# Designing a minibinder for Abyssibacter amidophosphoribosyltransferase

The target is amidophosphoribosyltransferase from Abyssibacter.

Target sequence: MPAFDRVLAPLLYAPPVSTAIQALKFRQDISAGRRLADWLHRTLPDIGSPDLAIPVPLHAARTRERGFNQALEIARPLCRRRGWTLVPDGVRRVRSTAAQTRLDAAARRRNLRNAFALNQTVEGARVFVIDDVVTTGATTSSLAHALHQAGAADVVVIAAARTPHADSDQNANSSTTASK

Starting binder: MRRIFSLLEIAFLSRDGNIVTYRGRIVDNSGRRHAVRVPVRLEDTSIENVWAEIIRTADERFN

In silico complex, binder last:
Amino acid sequence: MPAFDRVLAPLLYAPPVSTAIQALKFRQDISAGRRLADWLHRTLPDIGSPDLAIPVPLHAARTRERGFNQALEIARPLCRRRGWTLVPDGVRRVRSTAAQTRLDAAARRRNLRNAFALNQTVEGARVFVIDDVVTTGATTSSLAHALHQAGAADVVVIAAARTPHADSDQNANSSTTASK
Amino acid sequence: MRRIFSLLEIAFLSRDGNIVTYRGRIVDNSGRRHAVRVPVRLEDTSIENVWAEIIRTADERFN
């Protein structure tokens, strides 16, 4: 079966959408998450309802003050509006150790292909995966693959927008802010 | 002036053996919306590969 049935990124990455995404990412502005969810709710075509919706989990590396999941802060109001069952911790990222990574190249390749572990049974389920942005789609493809391997019947990916820019804008902004 | 496309949606349409057909809905930098259909091999249906095929097809058709 194909890796996914549908990917939607219906909002253009430009103001006011890009401004809301940045406020959510850099200022943890929950009201921006609600605005993005409202725009998604109004813009998404009829895609039916899932058996469960899952936000893309945080990257394994977290700062002390970053328990904040942007995908979840969009998913929560969106799922409420749509009547979708949200499982906030339905999937997590799997971490690897530096020592294991150094000593076992095969284990490293398996970790890259199997970057996610499920906390939820998905066999036969229609699953909606929610994220704030999609760049190359590599992360969401890996998650969709993990869901299908666990027996999901259908995987639909929903992001607010697609952006060609990875986290480099975040690093540049952090560097500029720190120097001033 | 070369059109630049943003991808709004990818949707599975059909499968015939090892060939999967997707539809991409796109918008160009003047705000015009287009749709393209792309065949991809079943083993190459990552979002990244399908996305790339849609953009390449759109470039060929509209530029």

All structures and binding outcomes here are computer predictions rather than measurements.

## The first strand and the start of the helix

The first mutant is Y22I+I47F+E48K. Binder Tyr22 packs against target Phe4 and hydrogen-bonds to its backbone, Ile47 nestles among target Phe4, Val7, Gly137 and Thr140, and Glu48 rests on target Thr136. I'd call this mutant a predicted loser for binding. Ile22 has no stable contact, and Phe47 shifts toward target Val134 and Arg162, giving up a backbone hydrogen bond to Ser141. Disrupted packing around Phe4 may be responsible.

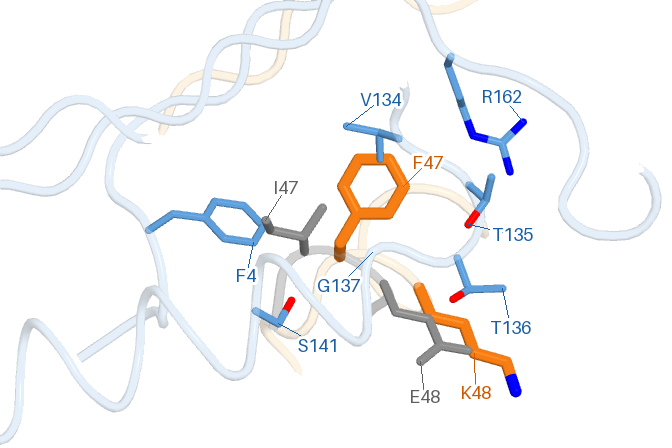
I47F and E48K near target Phe4, Thr136 and Arg162, with old side chains gray, new ones orange and target residues blue. Each close-up shows one of several predicted models, with close polar atoms joined by dashes; some don't hold up in repeat predictions, and the text doesn't count them.

Next comes E9I+I10Q+T45V. Binder Glu9 forms a salt bridge with target Arg6, Ile10 touches target Phe4 and pairs with Val7's backbone, and Thr45 contacts target Pro2 and Ala3. Here the mutations sharply lower predicted binding. No reliable pose emerges, though putting polar glutamine against Phe4 and removing the salt bridge could both hurt.

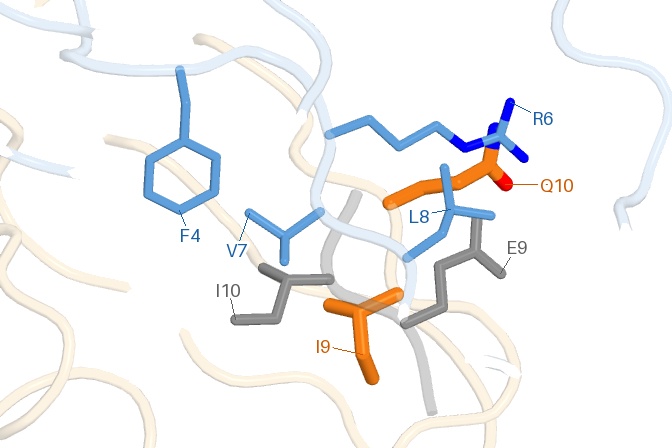
I10Q and E9I, laid onto the earlier pose, beside target Phe4, Arg6 and Val7.

A11D+Y22F+I47M replaces binder Ala11, which touches target Arg6, along with Tyr22 and Ile47 beside target Phe4. With these mutations, the binder likely ranks below the best design so far. Asp11 gains a salt bridge to Arg6 and Phe22 reaches target Pro2, but Met47 loses target Thr140 and Ser141. Flexible methionine may fit this pocket less snugly than branched isoleucine.

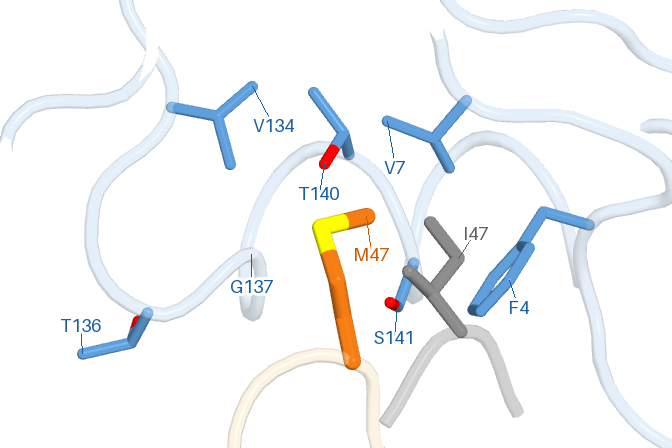
I47M among target Phe4, Val7, Gly137 and Thr140.

L8F+E9W+A11N alters the first strand, where binder Leu8 pairs with target Ala9 and touches Pro10, while Glu9 and Ala11 meet target Arg6. The prediction: a much worse binder. The model cannot place it confidently, perhaps because bulky rings disturb the pairing of binder and target strands.

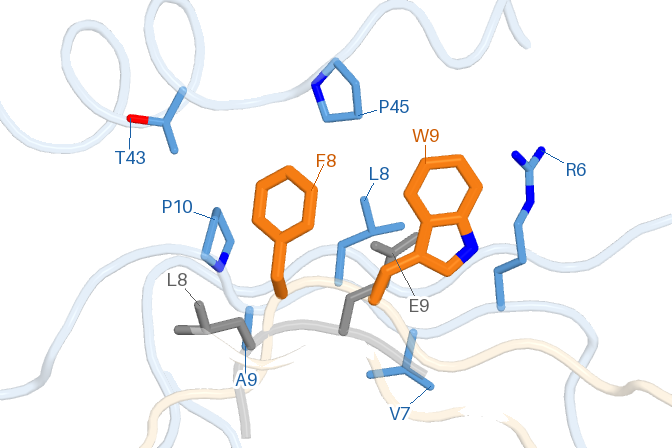
L8F and E9W near target Arg6, Leu8 and Pro10.

## Around the target's N-terminus

In S6Y+L42V, binder Ser6 only grazes target Leu12, while Leu42 covers target Met1 and Pro2. By the model's reckoning, this mutant is a weaker binder than the best design so far. Tyr6 packs against target Leu12 and Tyr13 and hydrogen-bonds to the latter's backbone, but Val42 holds no lasting contact. Leucine's reach may matter more than the added packing.

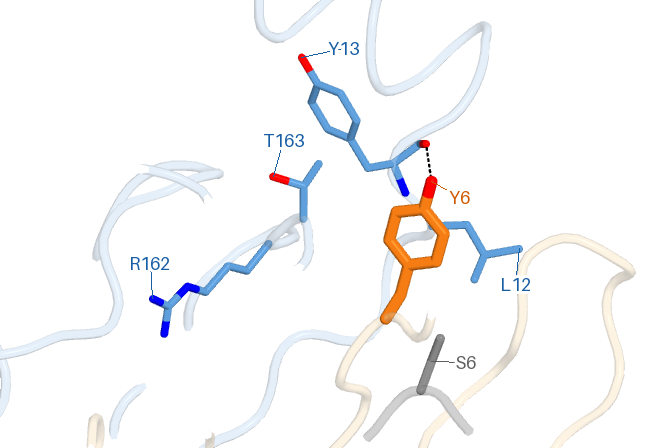
S6Y beside target Leu12 and Tyr13.

F12R+R15Q changes binder Phe12, which lies against target Pro2 and Asp5 and pairs with Asp5's backbone, and Arg15, which brushes target Met1. When introduced, these mutations improve predicted binding, and both are carried forward. Arg12 keeps the old contacts and adds a salt bridge to Asp5. That is the likely gain, since arginine offers a greasy stem for packing and a positive tip, while Gln15 contributes little contact.

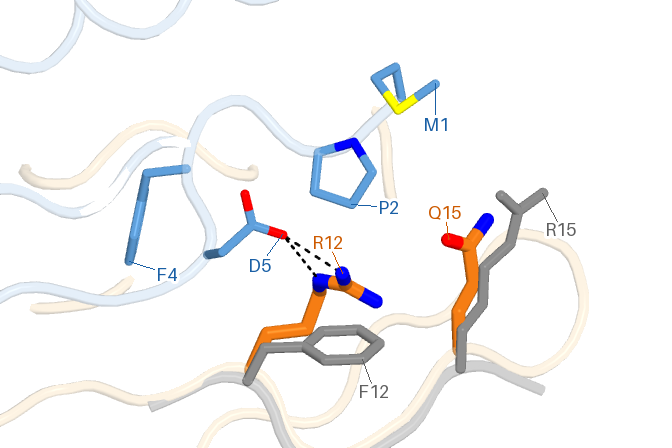
F12R and R15Q near target Met1, Pro2 and Asp5.

R12V+E48T+V50I replaces that arginine, binder Glu48, now only skimming target Thr136, and Val50, which touches target Phe4. I'd call it a heavy loser in predicted binding. Thr48 hydrogen-bonds to Thr136's backbone and Ile50 still meets Phe4, but Val12 cannot form the salt bridge. Binder Ile10 and Tyr22 also stop packing on Phe4, so the damage probably extends beyond the missing charge.

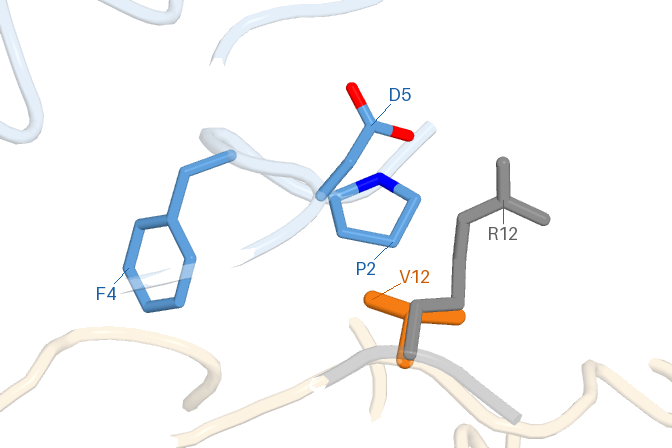
R12V beside target Pro2, Phe4 and Asp5.

## The helix and its neighbors

E9W+S46L+I47D changes binder Glu9, the partner of target Arg6, Ser46, which skirts target Phe4 and Ser141, and Ile47 in its pocket. Here predicted binding falls steeply, and the mutant has no dependable pose. Burying charged aspartate against target Phe4 and Val7 should be costly, although Trp9 or Leu46 may share the blame.

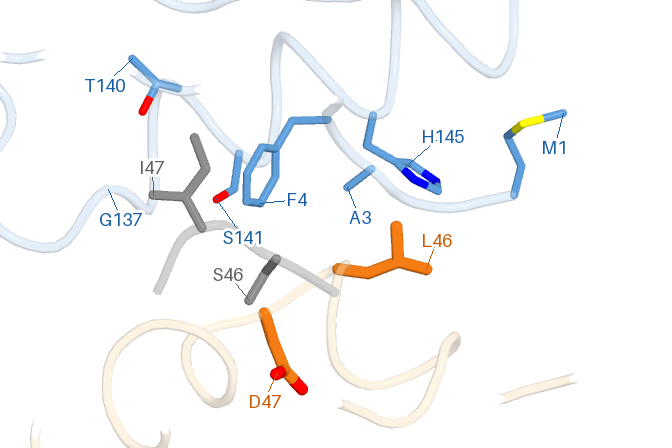
I47D and S46L, laid onto the earlier pose, near target Phe4, Thr140 and Ser141.

In R32E+W51L+R61E, binder Trp51 leans on target Arg162, while Arg32 and Arg61 have no persistent target contacts. With these mutations, the binder likely ranks far above the best design so far, and all are kept. Leu51 touches both Arg162 and target Thr136, binder Ile10 gains packing on target Val7, and Glu48's backbone hydrogen-bonds to target Ser141. The smaller leucine may let the helix settle better. Glu32 and Glu61 make no stable contact, but an indirect effect of their charge remains possible.

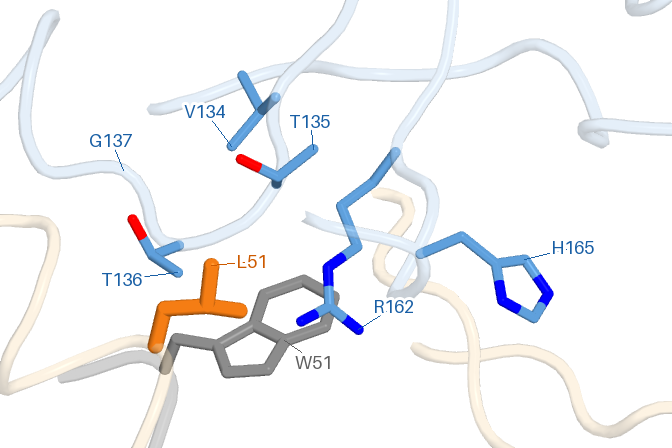
W51L near target Thr136 and Arg162.

E9Y+L42I+I55M alters binder Glu9 at target Arg6 and Leu8, Leu42 at target Met1 and Pro2, and Ile55, which hardly reaches target Arg162. The computed verdict: a worse binder. Tyr9 keeps Leu8 but loses the salt bridge, Ile42 keeps only Met1, and Met55 remains peripheral. Those losses seem to outweigh hydrogen bonds that binder Tyr22 and Thr45 regain with the target's backbone.

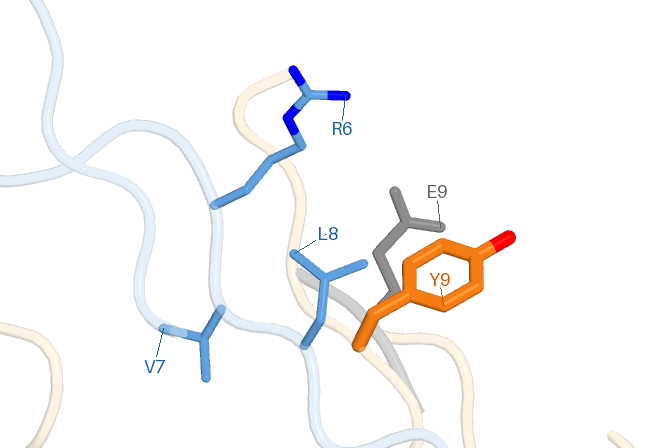
E9Y beside target Arg6 and Leu8.

## The two strands and the Phe4 patch

N18D+Y22F+I26V changes binder Tyr22, which now only packs against target Phe4, plus Asn18 and Ile26, neither in regular contact with the target. By the model's reckoning, this mutant is a stronger binder, so it becomes the best design so far. Phe22 spans target Pro2 and Phe4, suggesting that a plain ring suits this nonpolar patch, though Asp18 and Val26 could help indirectly. Y22F also appeared in an earlier losing mutant, so its companions evidently matter.

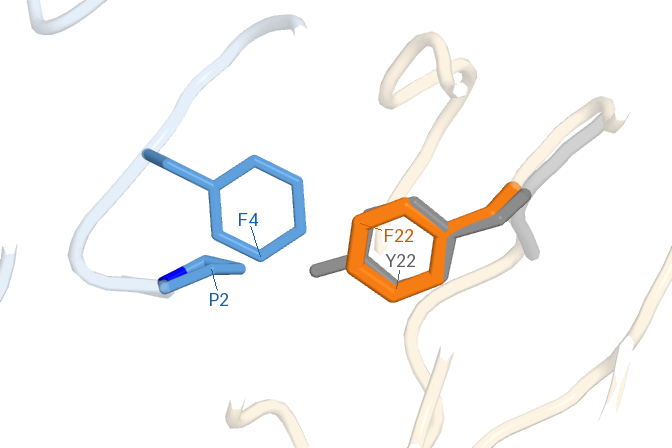
Y22F against target Pro2 and Phe4.

Q15W+S46H+I47H replaces binder Gln15 and Ser46, which lightly touch target Met1 and Phe4 respectively, and the well-packed Ile47. When introduced, these mutations severely impair predicted binding. Trp15 packs on target Met1 and Pro2, and His47 adds hydrogen bonds to target Thr140 and Ser141, yet binder Arg12 and Phe22 lose Pro2. The new contacts do not explain the drop; burying polar histidine or crowding the N-terminus might.

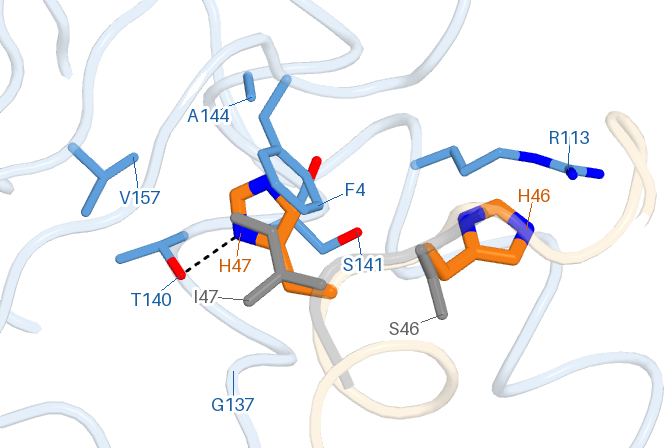
I47H and S46H near target Phe4, Thr140 and Ser141.

E9Q+S46G+I55E removes binder Glu9's charge opposite target Arg6 and changes Ser46 and Ile55, on the fringes of target Ser141 and Arg162 respectively. I'd call it neutral for predicted binding, and it is not carried forward. Gln9 keeps target Leu8 but loses the salt bridge, while Glu55 forms one with Arg162. The two effects may cancel.

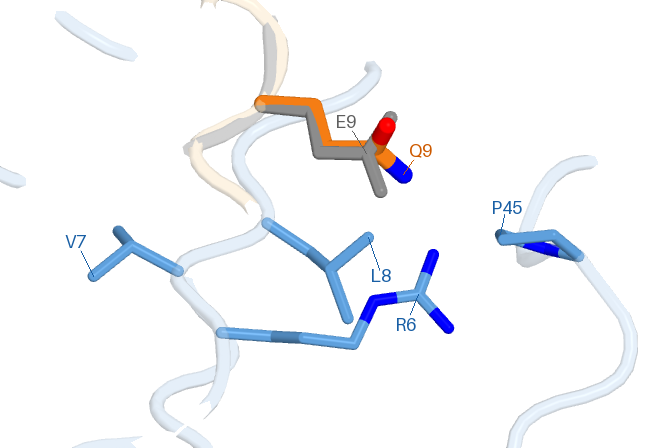
E9Q beside target Arg6 and Leu8.

R12D+Q15F+L51W changes binder Arg12 at target Asp5, Gln15 near target Met1, and Leu51 on target Arg162. Here predicted binding drops greatly. No trustworthy pose is found, but Asp12 would be expected to repel Asp5, and the return of bulky Trp51 may add to the harm.

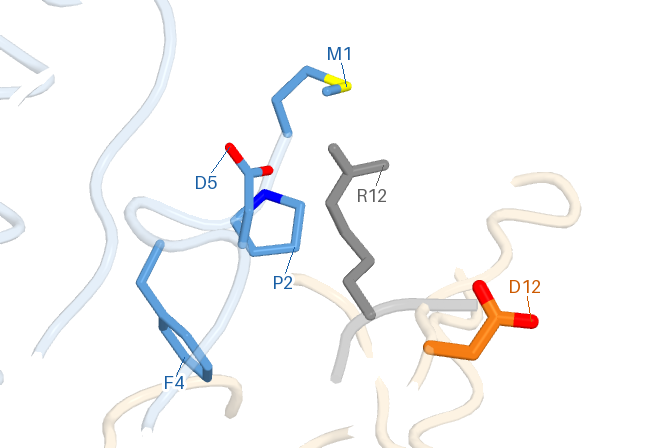
R12D, laid onto the earlier pose, near target Pro2 and Asp5.

F5Q+E9R+F22I replaces binder Phe5, just brushing target Arg162, Glu9 at target Arg6, and Phe22 on target Pro2 and Phe4. With these mutations, the binder likely ranks far below the best design so far. Its placement is uncertain; plausibly Arg9 repels Arg6, while Ile22 cannot cover what the ring did.

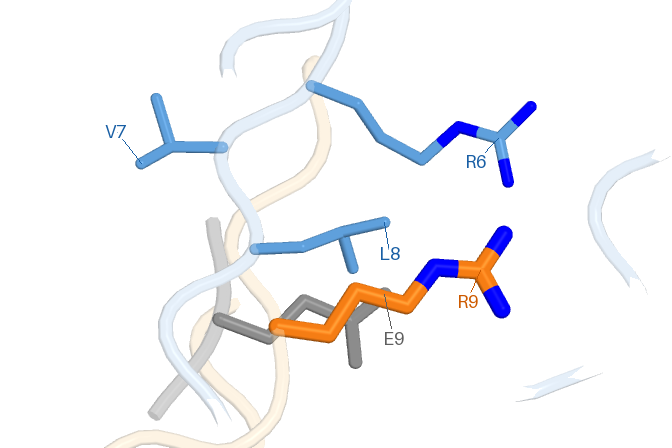
E9R near target Arg6, Val7 and Leu8.

## The whole interface

The best design overall carries F12R+R15Q+N18D+Y22F+I26V+R32E+W51L+R61E. It has a confidently modelled interface and is predicted to bind far better than the starting binder.

Final binder: MRRIFSLLEIARLSQDGDIVTFRGRVVDNSGERHAVRVPVRLEDTSIENVLAEIIRTADEEFN

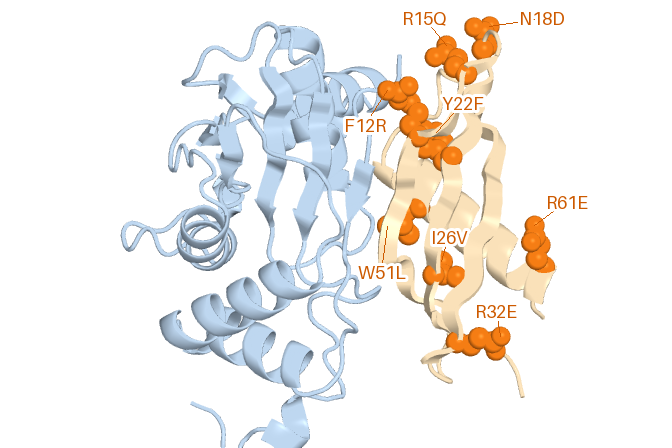
The final complex, with the target pale blue, the binder pale orange and side chains that differ from the start as orange spheres.

The predictions favor a binder whose first strand pairs, through Leu8, Ile10 and Arg12, with the backbone of target Ala9, Val7 and Asp5. Charges along this strand should complement the target: arginine at binder position 12 for Asp5, and glutamate at 9 for Arg6. Glutamine at 9 appears tolerable in a mutant that gains a salt bridge elsewhere.

The predictions also favor nonpolar packing, with binder Ile10, Phe22, Ile47 and Val50 around target Phe4, Leu42 over target Met1 and Pro2, and Leu51 against target Arg162. Every mutant replacing Ile47 or Leu42 fares worse.

They argue against like charges facing target Asp5 or Arg6, polar groups at binder positions 10 and 47, aromatic rings at 9, and loss of the ring at 22. Because mutations always come in groups, each preference is an inference, and extra contacts alone do not ensure better predicted binding.